Scientist: The target is a mitochondrial inner membrane protease subunit from Rozella allomycis, possibly just one domain of it: MAIDVKMATRYFLYSYAIASLLNECAGVKKVSGTSMRPTLEPNDVILTRKVFGDLKRNTIYVFQSPESVGSFLIKRVVALEGDKVQYKDENGEFHTLDVPRGHCWIEGDNNPCSKDSRAFGPISASLVDKQASLIIWPFAKIGFVQ

The starting design is a 76-residue minibinder: SEREELIRLATLIAMYVDREGEKKGKDPEKTAEFILGIIIVFAEELGMSVEELVEEIRKMGLTEEDLDEALRRLAQ

The predicted pose of the binder on its target:
């Protein structure tokens, strides 16, 4: 092995210092709730990153809640401005709408346990906080958020 | 290769941190933060993004047995 114990020790020390300096552009968030099962389970820990540029379809983001100031949601962007969405409302009735300019349509992966755009409609893209990038923990699940 | 050895080392250190955190009942979020710090430092050394190194770590597919063997070698 080309790397000695002193180098490994240095990496441990720097890793602690770097982790404590995470800023507005990146974050660590523990998943609470079941709305994103099986993609994200409660207590999964994810890396989040500031969004630069346009939102992407089929991508998981952290949003400011449209219903509760100071609360955050983790949901998948299913549709963007100009897309047509067909969905079933809380009463079982089918609807079709065009996603308005400046808005996106969000859904949890665990349909029965997710309150999302099917209940409160499209949300302003300005409510996006960060993109969910990686699962960091549990280590067995390390990798890109699908 | 030297690059591959660094990725292997990063993987083993992360696995060790995870194992020790579980043994000591550490908060998973604190363990994840420490693992992320390791990944950041190694990614910088390797000249790759955090996401790229995480994918390489996942592809390594190292096991608890691999960690045990590495620790035995260090003890000698």
């Amino acid at each position: 092995m080309a790397i000695d114990v002193k180098m490994a020790t240095r990496y441990f020390l720097y890793s602690y210092a770097i982790a404590s300096l995470l800023n507005e552009c990146a974050g660590v968030k523990k998943v609470s709730g079941t709305s994103m099962r099986p993609t994200l389970e409660p207590n999964d820990v994810i890396l989040t990153r500031k969004v630069f540029g346009d939102l992407k379809r089929n991508t998981i983001y952290v949003f400011q809640s449209p219903e509760s100031v100071g609360s955050f949601l983790i949901k998948r962007v299913v549709a963007l401005e100009g897309d047509k969405v067909q969905y079933k409302d809380e009463n079982g009735e089918f609807h079709t709408l065009d996603v308005p300019r400046g808005h996106c349509w969000i859904e949890g992966d665990n349909n029965p346990c997710s309150k999302d755009s099917r209940a409160f409609g499209p949300i302003s893209a300005s409510l996006v906080d960060k993109q969910a990038s990686l699962i960091i923990w549990p280590f067995a699940k390390i990798g890109f958020v699908q | 290769s030297e690059r591959e050895e660094l990725i292997r080392l990063a993987t083993l250190i992360a696995m060790y941190v995870d194992r020790e955190g579980e043994k000591k009942g550490k908060d998973p979020e604190k363990t994840a933060e420490f693992i992320l710090g390791i990944i950041i430092v190694f990614a910088e050394e390797l000249g790759m993004s955090v996401e790229e190194l995480v994918e390489e770590i996942r592809k390594m597919g190292l096991t608890e047995e691999d960690l045990d063997e590495a620790l035995r070698r260090l003890a000698q």

Where do they meet?

Colleague: On a largely hydrophobic surface. The binder's first two helices lie against a helical stretch of the target that includes Tyr11, Phe12 and Tyr16. Its first three helices also cover target strands and loops bearing Leu47, Arg49, Ile136, Trp137 and Phe139. The structures and binding effects, however plausible, are computed rather than measured.

Scientist: Would K24Y with F34I be expected to raise or lower binding?

Colleague: Neither; predicted binding stays about the same. Binder position 24, in helix 1, has no steady target contact as lysine or tyrosine. In helix 2, Phe34 rests against target Phe12 and Tyr16, while the smaller isoleucine keeps only Tyr16. Binder Glu29 gains a hydrogen bond to the backbone of target Lys30, and binder Glu51 loses one to target Ser133, so the changes may cancel. The start remains the working design.

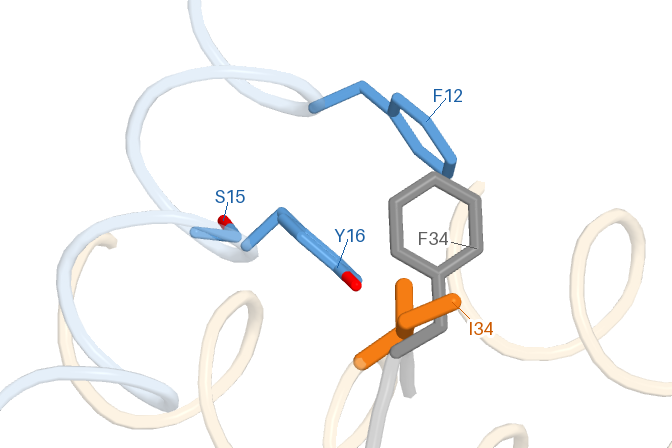
F34I beside target Phe12, Ser15 and Tyr16, with the old side chain gray, the new one orange and target residues blue. These views use one predicted model apiece and draw its polar contacts as dashes; the text counts only contacts that most of the models share.

Scientist: Are V17S and E51V predicted to make the binder stick better?

Colleague: No, predicted binding is far worse. Val17 in helix 1 covers target Phe12. Glu51 in helix 3 forms a salt bridge with target Arg49 and a hydrogen bond with Ser133, neither of which valine can supply. This variant cannot be placed reliably on the target, so blaming either mutation is guesswork.

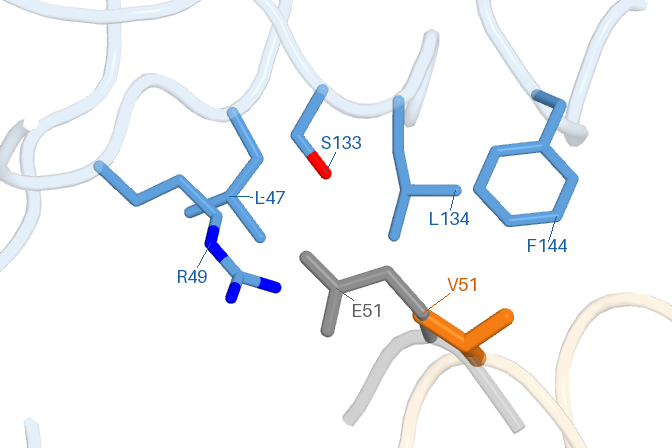
E51V among target Arg49, Ser133, Leu134 and Phe144.

Scientist: What is your verdict on E33R with F34M: help, hindrance or neither?

Colleague: A large predicted help, and both enter the working design. In helix 2, Glu33 touches only target Val28. Arginine also lies along target Leu22, Asn23 and Glu24, and hydrogen-bonds to the backbone of Leu22, Asn23 and Cys25. It can donate to backbone carbonyls, as glutamate cannot. The flexible Met34 keeps target Tyr16 and trades Phe12 for Ala19, while the binder's own Tyr16 takes up target Phe12. Either mutation could contribute.

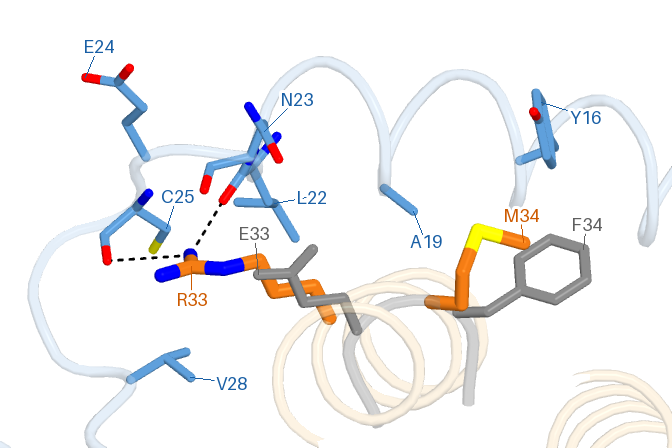
E33R and F34M with target Tyr16, Ala19, Leu22, Asn23, Glu24 and Cys25.

Scientist: How do L36A and G37F affect recognition of the target?

Colleague: Predicted recognition suffers badly. Leu36 in helix 2 nestles against target Leu22 and Leu47, whereas alanine only grazes the surface. Next door, Gly37 lies close to the target helix, and phenylalanine there presses on target Ala19. Binder Asp27 also loses its salt bridge to target Lys30. Hollowing one spot while bulking up its neighbour may spoil the fit.

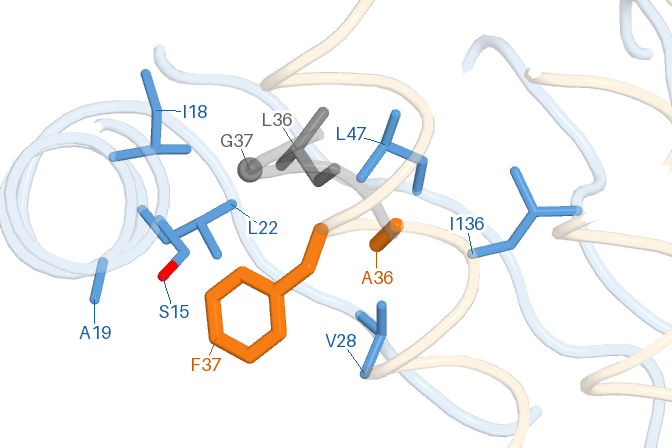
L36A and G37F with target Ala19, Leu22, Leu47 and Ile136.

Scientist: Is L36V with L74F expected to increase affinity?

Colleague: No, a large decrease is expected. Val36 retains target Leu22 and Leu47 and adds Ile136, and position 74 in helix 4 touches target Val5 either way, so the direct contacts don't explain it. A shift in seating might, since the target loses its Lys30 salt bridge to binder Asp27 and its Leu22 hydrogen bond to binder Arg33.

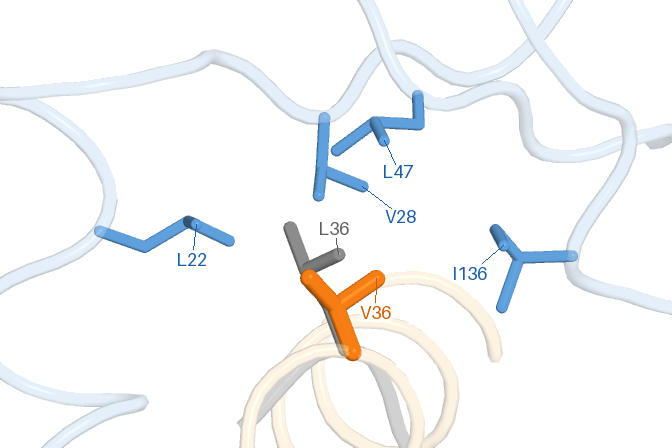
L36V near target Leu22, Val28, Leu47 and Ile136.

Scientist: Is I35Y with E51I expected to enhance or reduce affinity?

Colleague: It is expected to reduce it sharply. Ile35 in helix 2 sits on target Ile136. Tyrosine also reaches target Trp137 and Phe139 and adds hydrogen bonds to the backbone. Binder Ile51, however, keeps only the nonpolar contacts of glutamate, giving up target Arg49 and Ser133. That loss may outweigh the gains, or tyrosine may be too bulky.

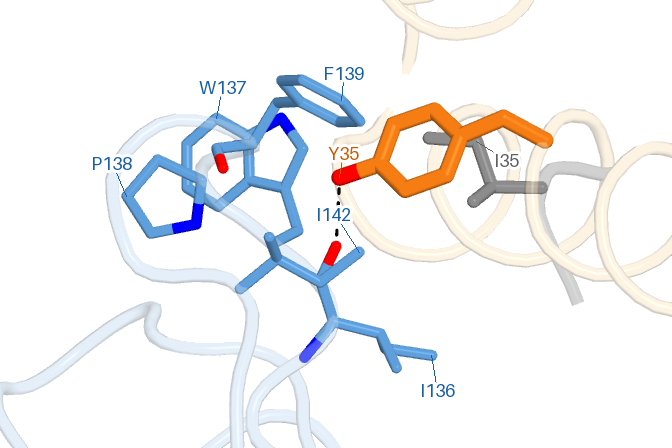
I35Y beside target Ile136, Trp137 and Phe139.

Scientist: Would I39R with L74A be predicted to raise or lower binding?

Colleague: The pair is predicted to lower it greatly. Ile39 in helix 2 only brushes target Ile142, and binder Leu74 contacts target Val5. No dependable bound arrangement emerges for the variant. Swapping these hydrophobic side chains for a charged one and a small one might disturb the binder's own fold.

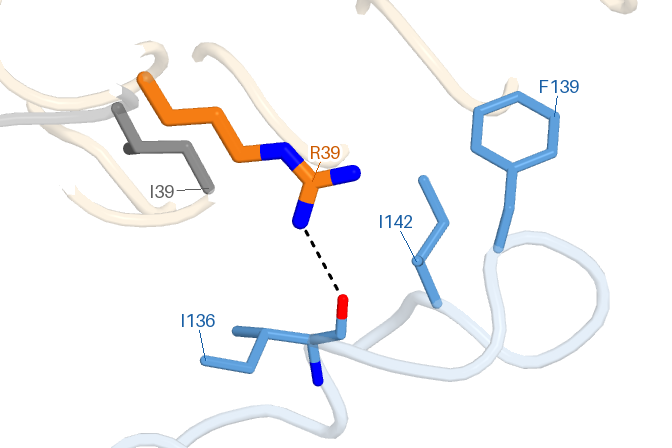
I39R near target Ile136, Phe139 and Ile142.

Scientist: Is the binder expected to hold on better with R33E and V54M?

Colleague: No, modelled binding is much worse, and the complex is too uncertain to read new contacts from. Glutamate cannot replace the hydrogen bonds that Arg33 donates to the target backbone, and it may repel target Glu24. Val54 in helix 3 fits against target Leu134, Ile142 and Gly143, where methionine could be too long.

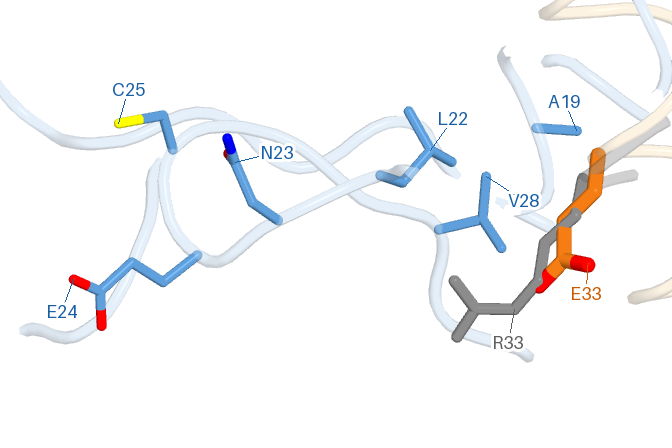
R33E with target Leu22, Asn23, Glu24 and Cys25.

Scientist: Are M15Q and V54I a help, a hindrance or neither?

Colleague: A hindrance, by prediction. Position 15 in helix 1 still meets target Phe139, and Ile54 keeps all of valine's partners. Elsewhere, binder Tyr16 leaves target Phe12, and binder Glu51 loses its bond to target Ser133. Polar glutamine may suit the aromatic ring less well, or isoleucine may nudge helix 3.

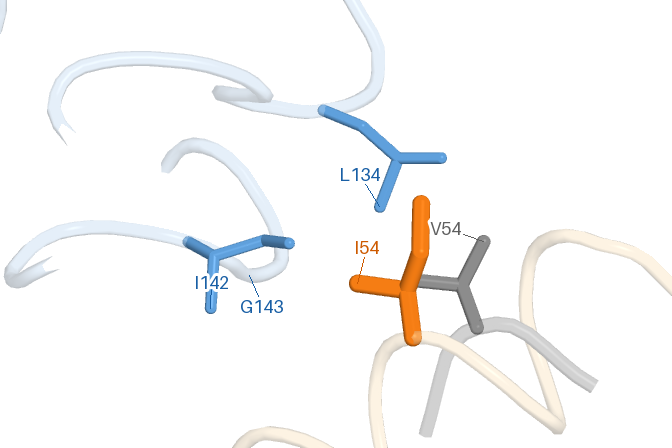
V54I against target Leu134, Ile142 and Gly143.

Scientist: What do E2M and E22K do to recognition?

Colleague: Predicted recognition improves, and both join the working design. Neither glutamate, both in helix 1, has a steady target contact. Met2 offers a hydrophobic partner to target Ile3, while Lys22 just skims target Trp137. Binder Glu5 now lies against target Ala2 and Ile3 and hydrogen-bonds to the latter's backbone. Securing the target's N-terminus may outweigh losses around target Leu22 and Tyr11, though the change in charge could also matter.

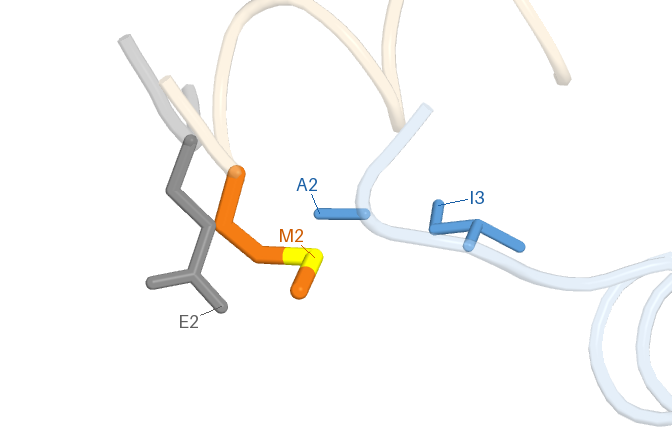
E2M beside target Ala2 and Ile3.

Scientist: Is an increase in affinity expected from E45Y with I57M?

Colleague: No, a steep decrease is expected. Glu45 in helix 2 touches and hydrogen-bonds to target Tyr11, whereas tyrosine finds no lasting partner. Ile57 in helix 3 spans target Phe139 and Ile142, but methionine keeps only Phe139. Both losses plausibly count.

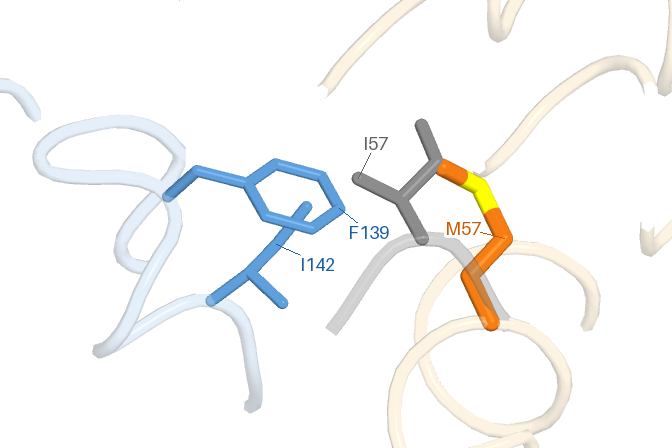
I57M with target Phe139 and Ile142.

Scientist: And is I57M with E45D enhancing or reducing?

Colleague: It is expected to reduce affinity, though less severely. Asp45 preserves the hydrogen bond to target Tyr11, while Met57 again misses target Ile142. This variant and the previous one differ only at position 45, so aspartate appears better tolerated than tyrosine, probably because it retains the carboxylate.

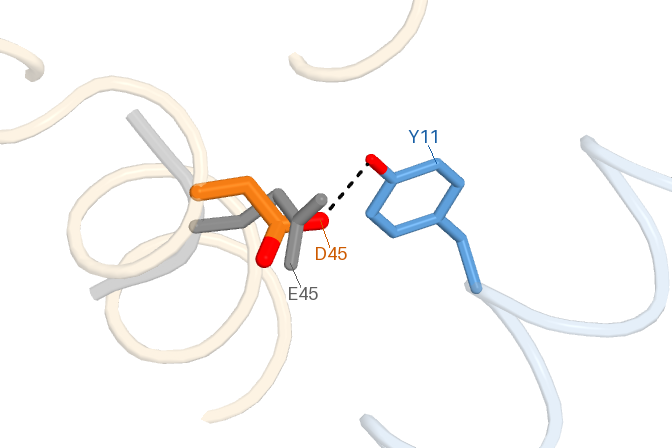
E45D beside target Tyr11.

Scientist: Would E45D with R58K move predicted binding up or down?

Colleague: Down, most likely. Asp45 still bonds to target Tyr11, and position 58 in helix 3 makes only glancing contact near target Ile142 with either side chain. Binder Met2 and Glu5 lose contacts with the target's N-terminus. The shorter aspartate may require a shift to keep its bond, but lysine's part cannot be separated out.

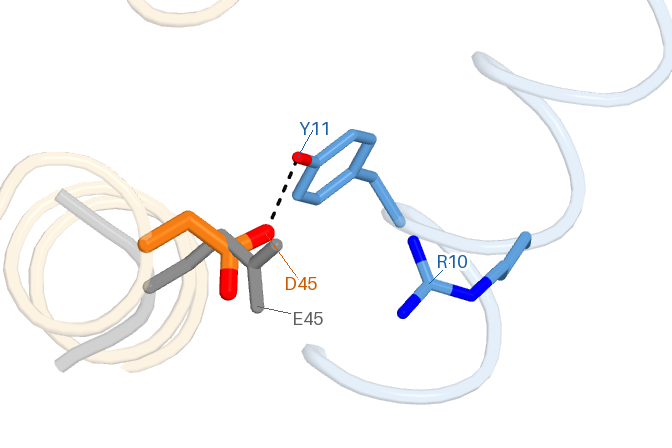
E45D with target Arg10 and Tyr11.

Scientist: Are I13T and V17I expected to give a better grip?

Colleague: No, computed binding is worse. Both are in helix 1. Thr13 stays on target Phe12 but offers the ring less hydrophobic surface than isoleucine does. Val17 contacts target Tyr16, while isoleucine, despite being larger, makes no consistent contact. Poorer cover of these aromatics is a plausible cause.

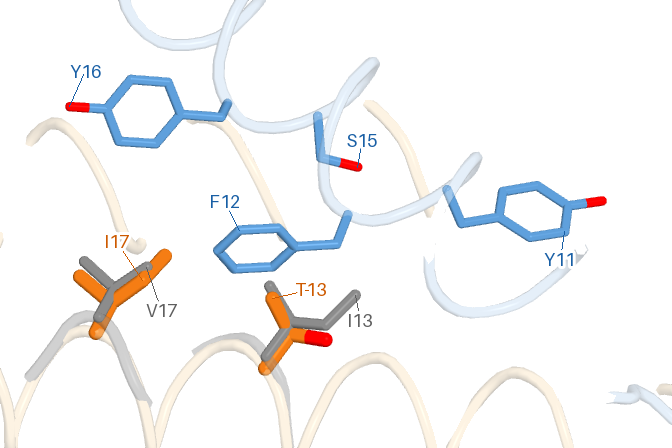
I13T and V17I near target Tyr11, Phe12, Ser15 and Tyr16.

Scientist: How do you judge R33W with R58V: help, hindrance or neither?

Colleague: A major predicted hindrance. In the current working design, Arg33 forms a salt bridge with target Glu24 and touches Val28. Uncharged tryptophan keeps only the latter. Val58 settles onto target Ile142, but that apparently cannot offset losing the charge pair and contacts at the target's N-terminus.

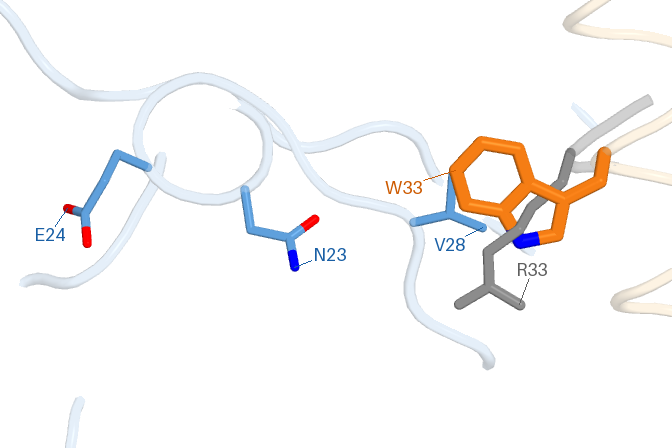
R33W beside target Asn23, Glu24 and Val28.

Scientist: How does recognition respond to M34F with V50I?

Colleague: It looks essentially the same in the prediction, so the working design stays. Met34 contacts target Tyr16, Ala19 and Ser20, while phenylalanine takes Phe12, Ser15 and Tyr16. This patch seems to accept several hydrophobic shapes. Position 50 in helix 3 hardly reaches target Leu47, Arg49 and Leu134 either way. Added packing elsewhere may balance losses at the target's N-terminus.

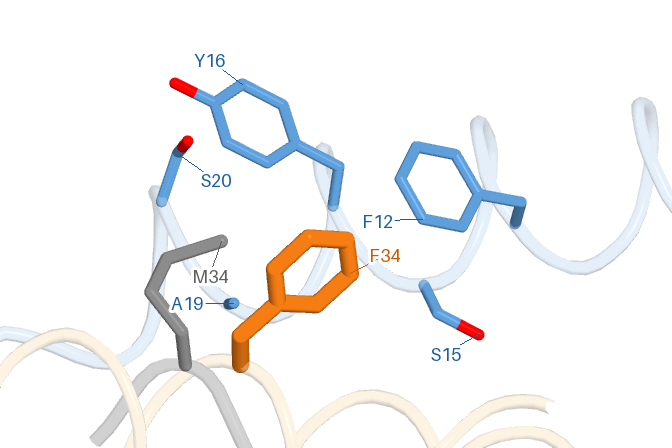
M34F with target Phe12, Ser15, Tyr16, Ala19 and Ser20.

Scientist: Is M2S with I57T expected to increase affinity?

Colleague: No, a large drop is expected. Ser2 gives up methionine's contact with target Ile3 and scarcely meets target Met1. Thr57 loses target Phe139 and only grazes Ile142. Each mutation puts a small polar side chain opposite a hydrophobic patch, which probably leaves both poorly covered.

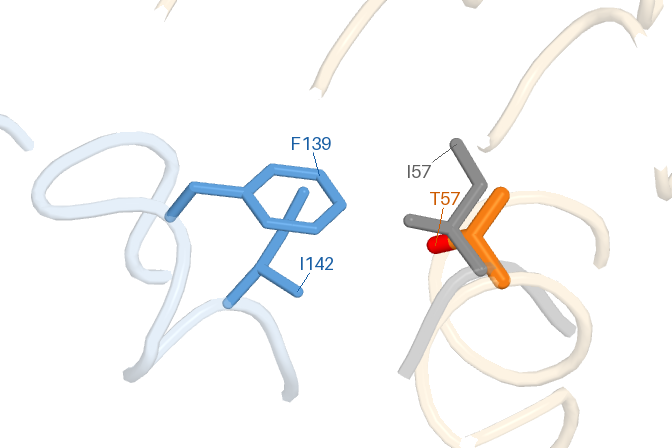
I57T near target Phe139 and Ile142.

Scientist: Are L9F and P28I expected to be affinity-enhancing or affinity-reducing?

Colleague: They are expected to be reducing. Phe9 in helix 1 keeps leucine's contacts with target Ile3, Ala8 and Tyr11 and adds Met7. Ile28 in helix 2 keeps proline's contact with target Trp137 and adds Asn43. Yet binder Met2 leaves target Ile3, and binder Glu5 moves its hydrogen bond to target Met1. The extra bulk may displace that end of the target, or proline may better suit the start of helix 2.

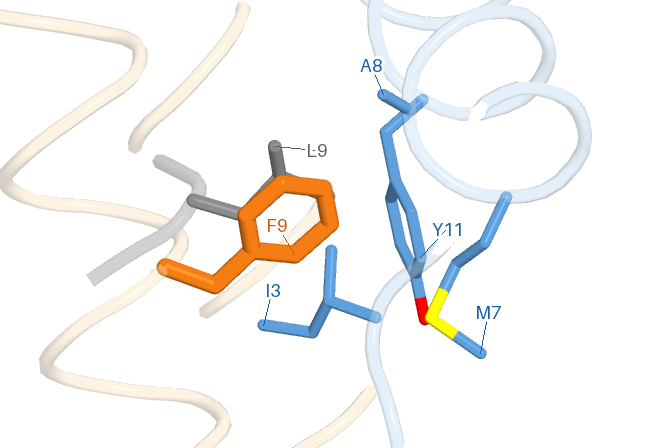
L9F among target Ile3, Met7, Ala8 and Tyr11.

Scientist: Which design comes out best overall?

Colleague: The one carrying E2M, E22K, E33R and F34M, which has a confidently modelled interface and is predicted to bind far better than the start: SMREELIRLATLIAMYVDREGKKKGKDPEKTARMILGIIIVFAEELGMSVEELVEEIRKMGLTEEDLDEALRRLAQ

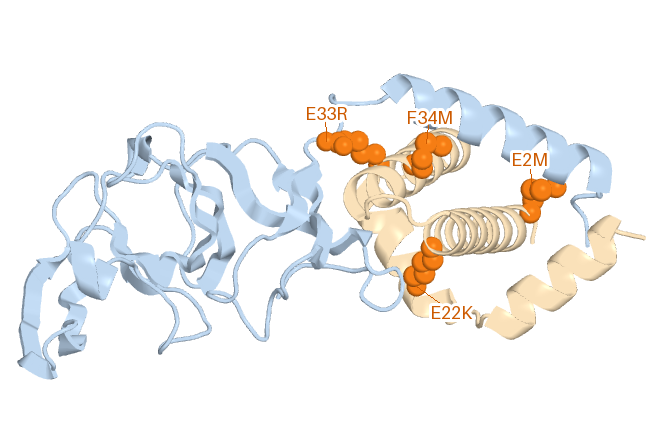
The whole final complex, with the target pale blue, the binder pale orange and side chains that differ from the start as orange spheres.

Scientist: So what does this target want from a binder?

Colleague: The predictions favor well-fitted hydrophobic side chains supported by a few polar links, although paired mutations leave individual contributions uncertain. The favored packing puts binder Met2 and Leu9 on target Ile3, binder Ile13 and Val17 on target Phe12 and Tyr16, binder Leu36 on target Leu47, and binder Met15, Val54 and Ile57 around target Phe139 and Ile142. Binder position 34 appears to tolerate methionine, phenylalanine or isoleucine.

For the polar links, they favor arginine at 33 facing target Glu24 and the nearby backbone, glutamate at 45 for target Tyr11, and glutamate at 51 for target Arg49 and Ser133. They argue against removing those charges, against small or polar replacements at the main hydrophobic positions, and against adding bulk merely to touch more of the target.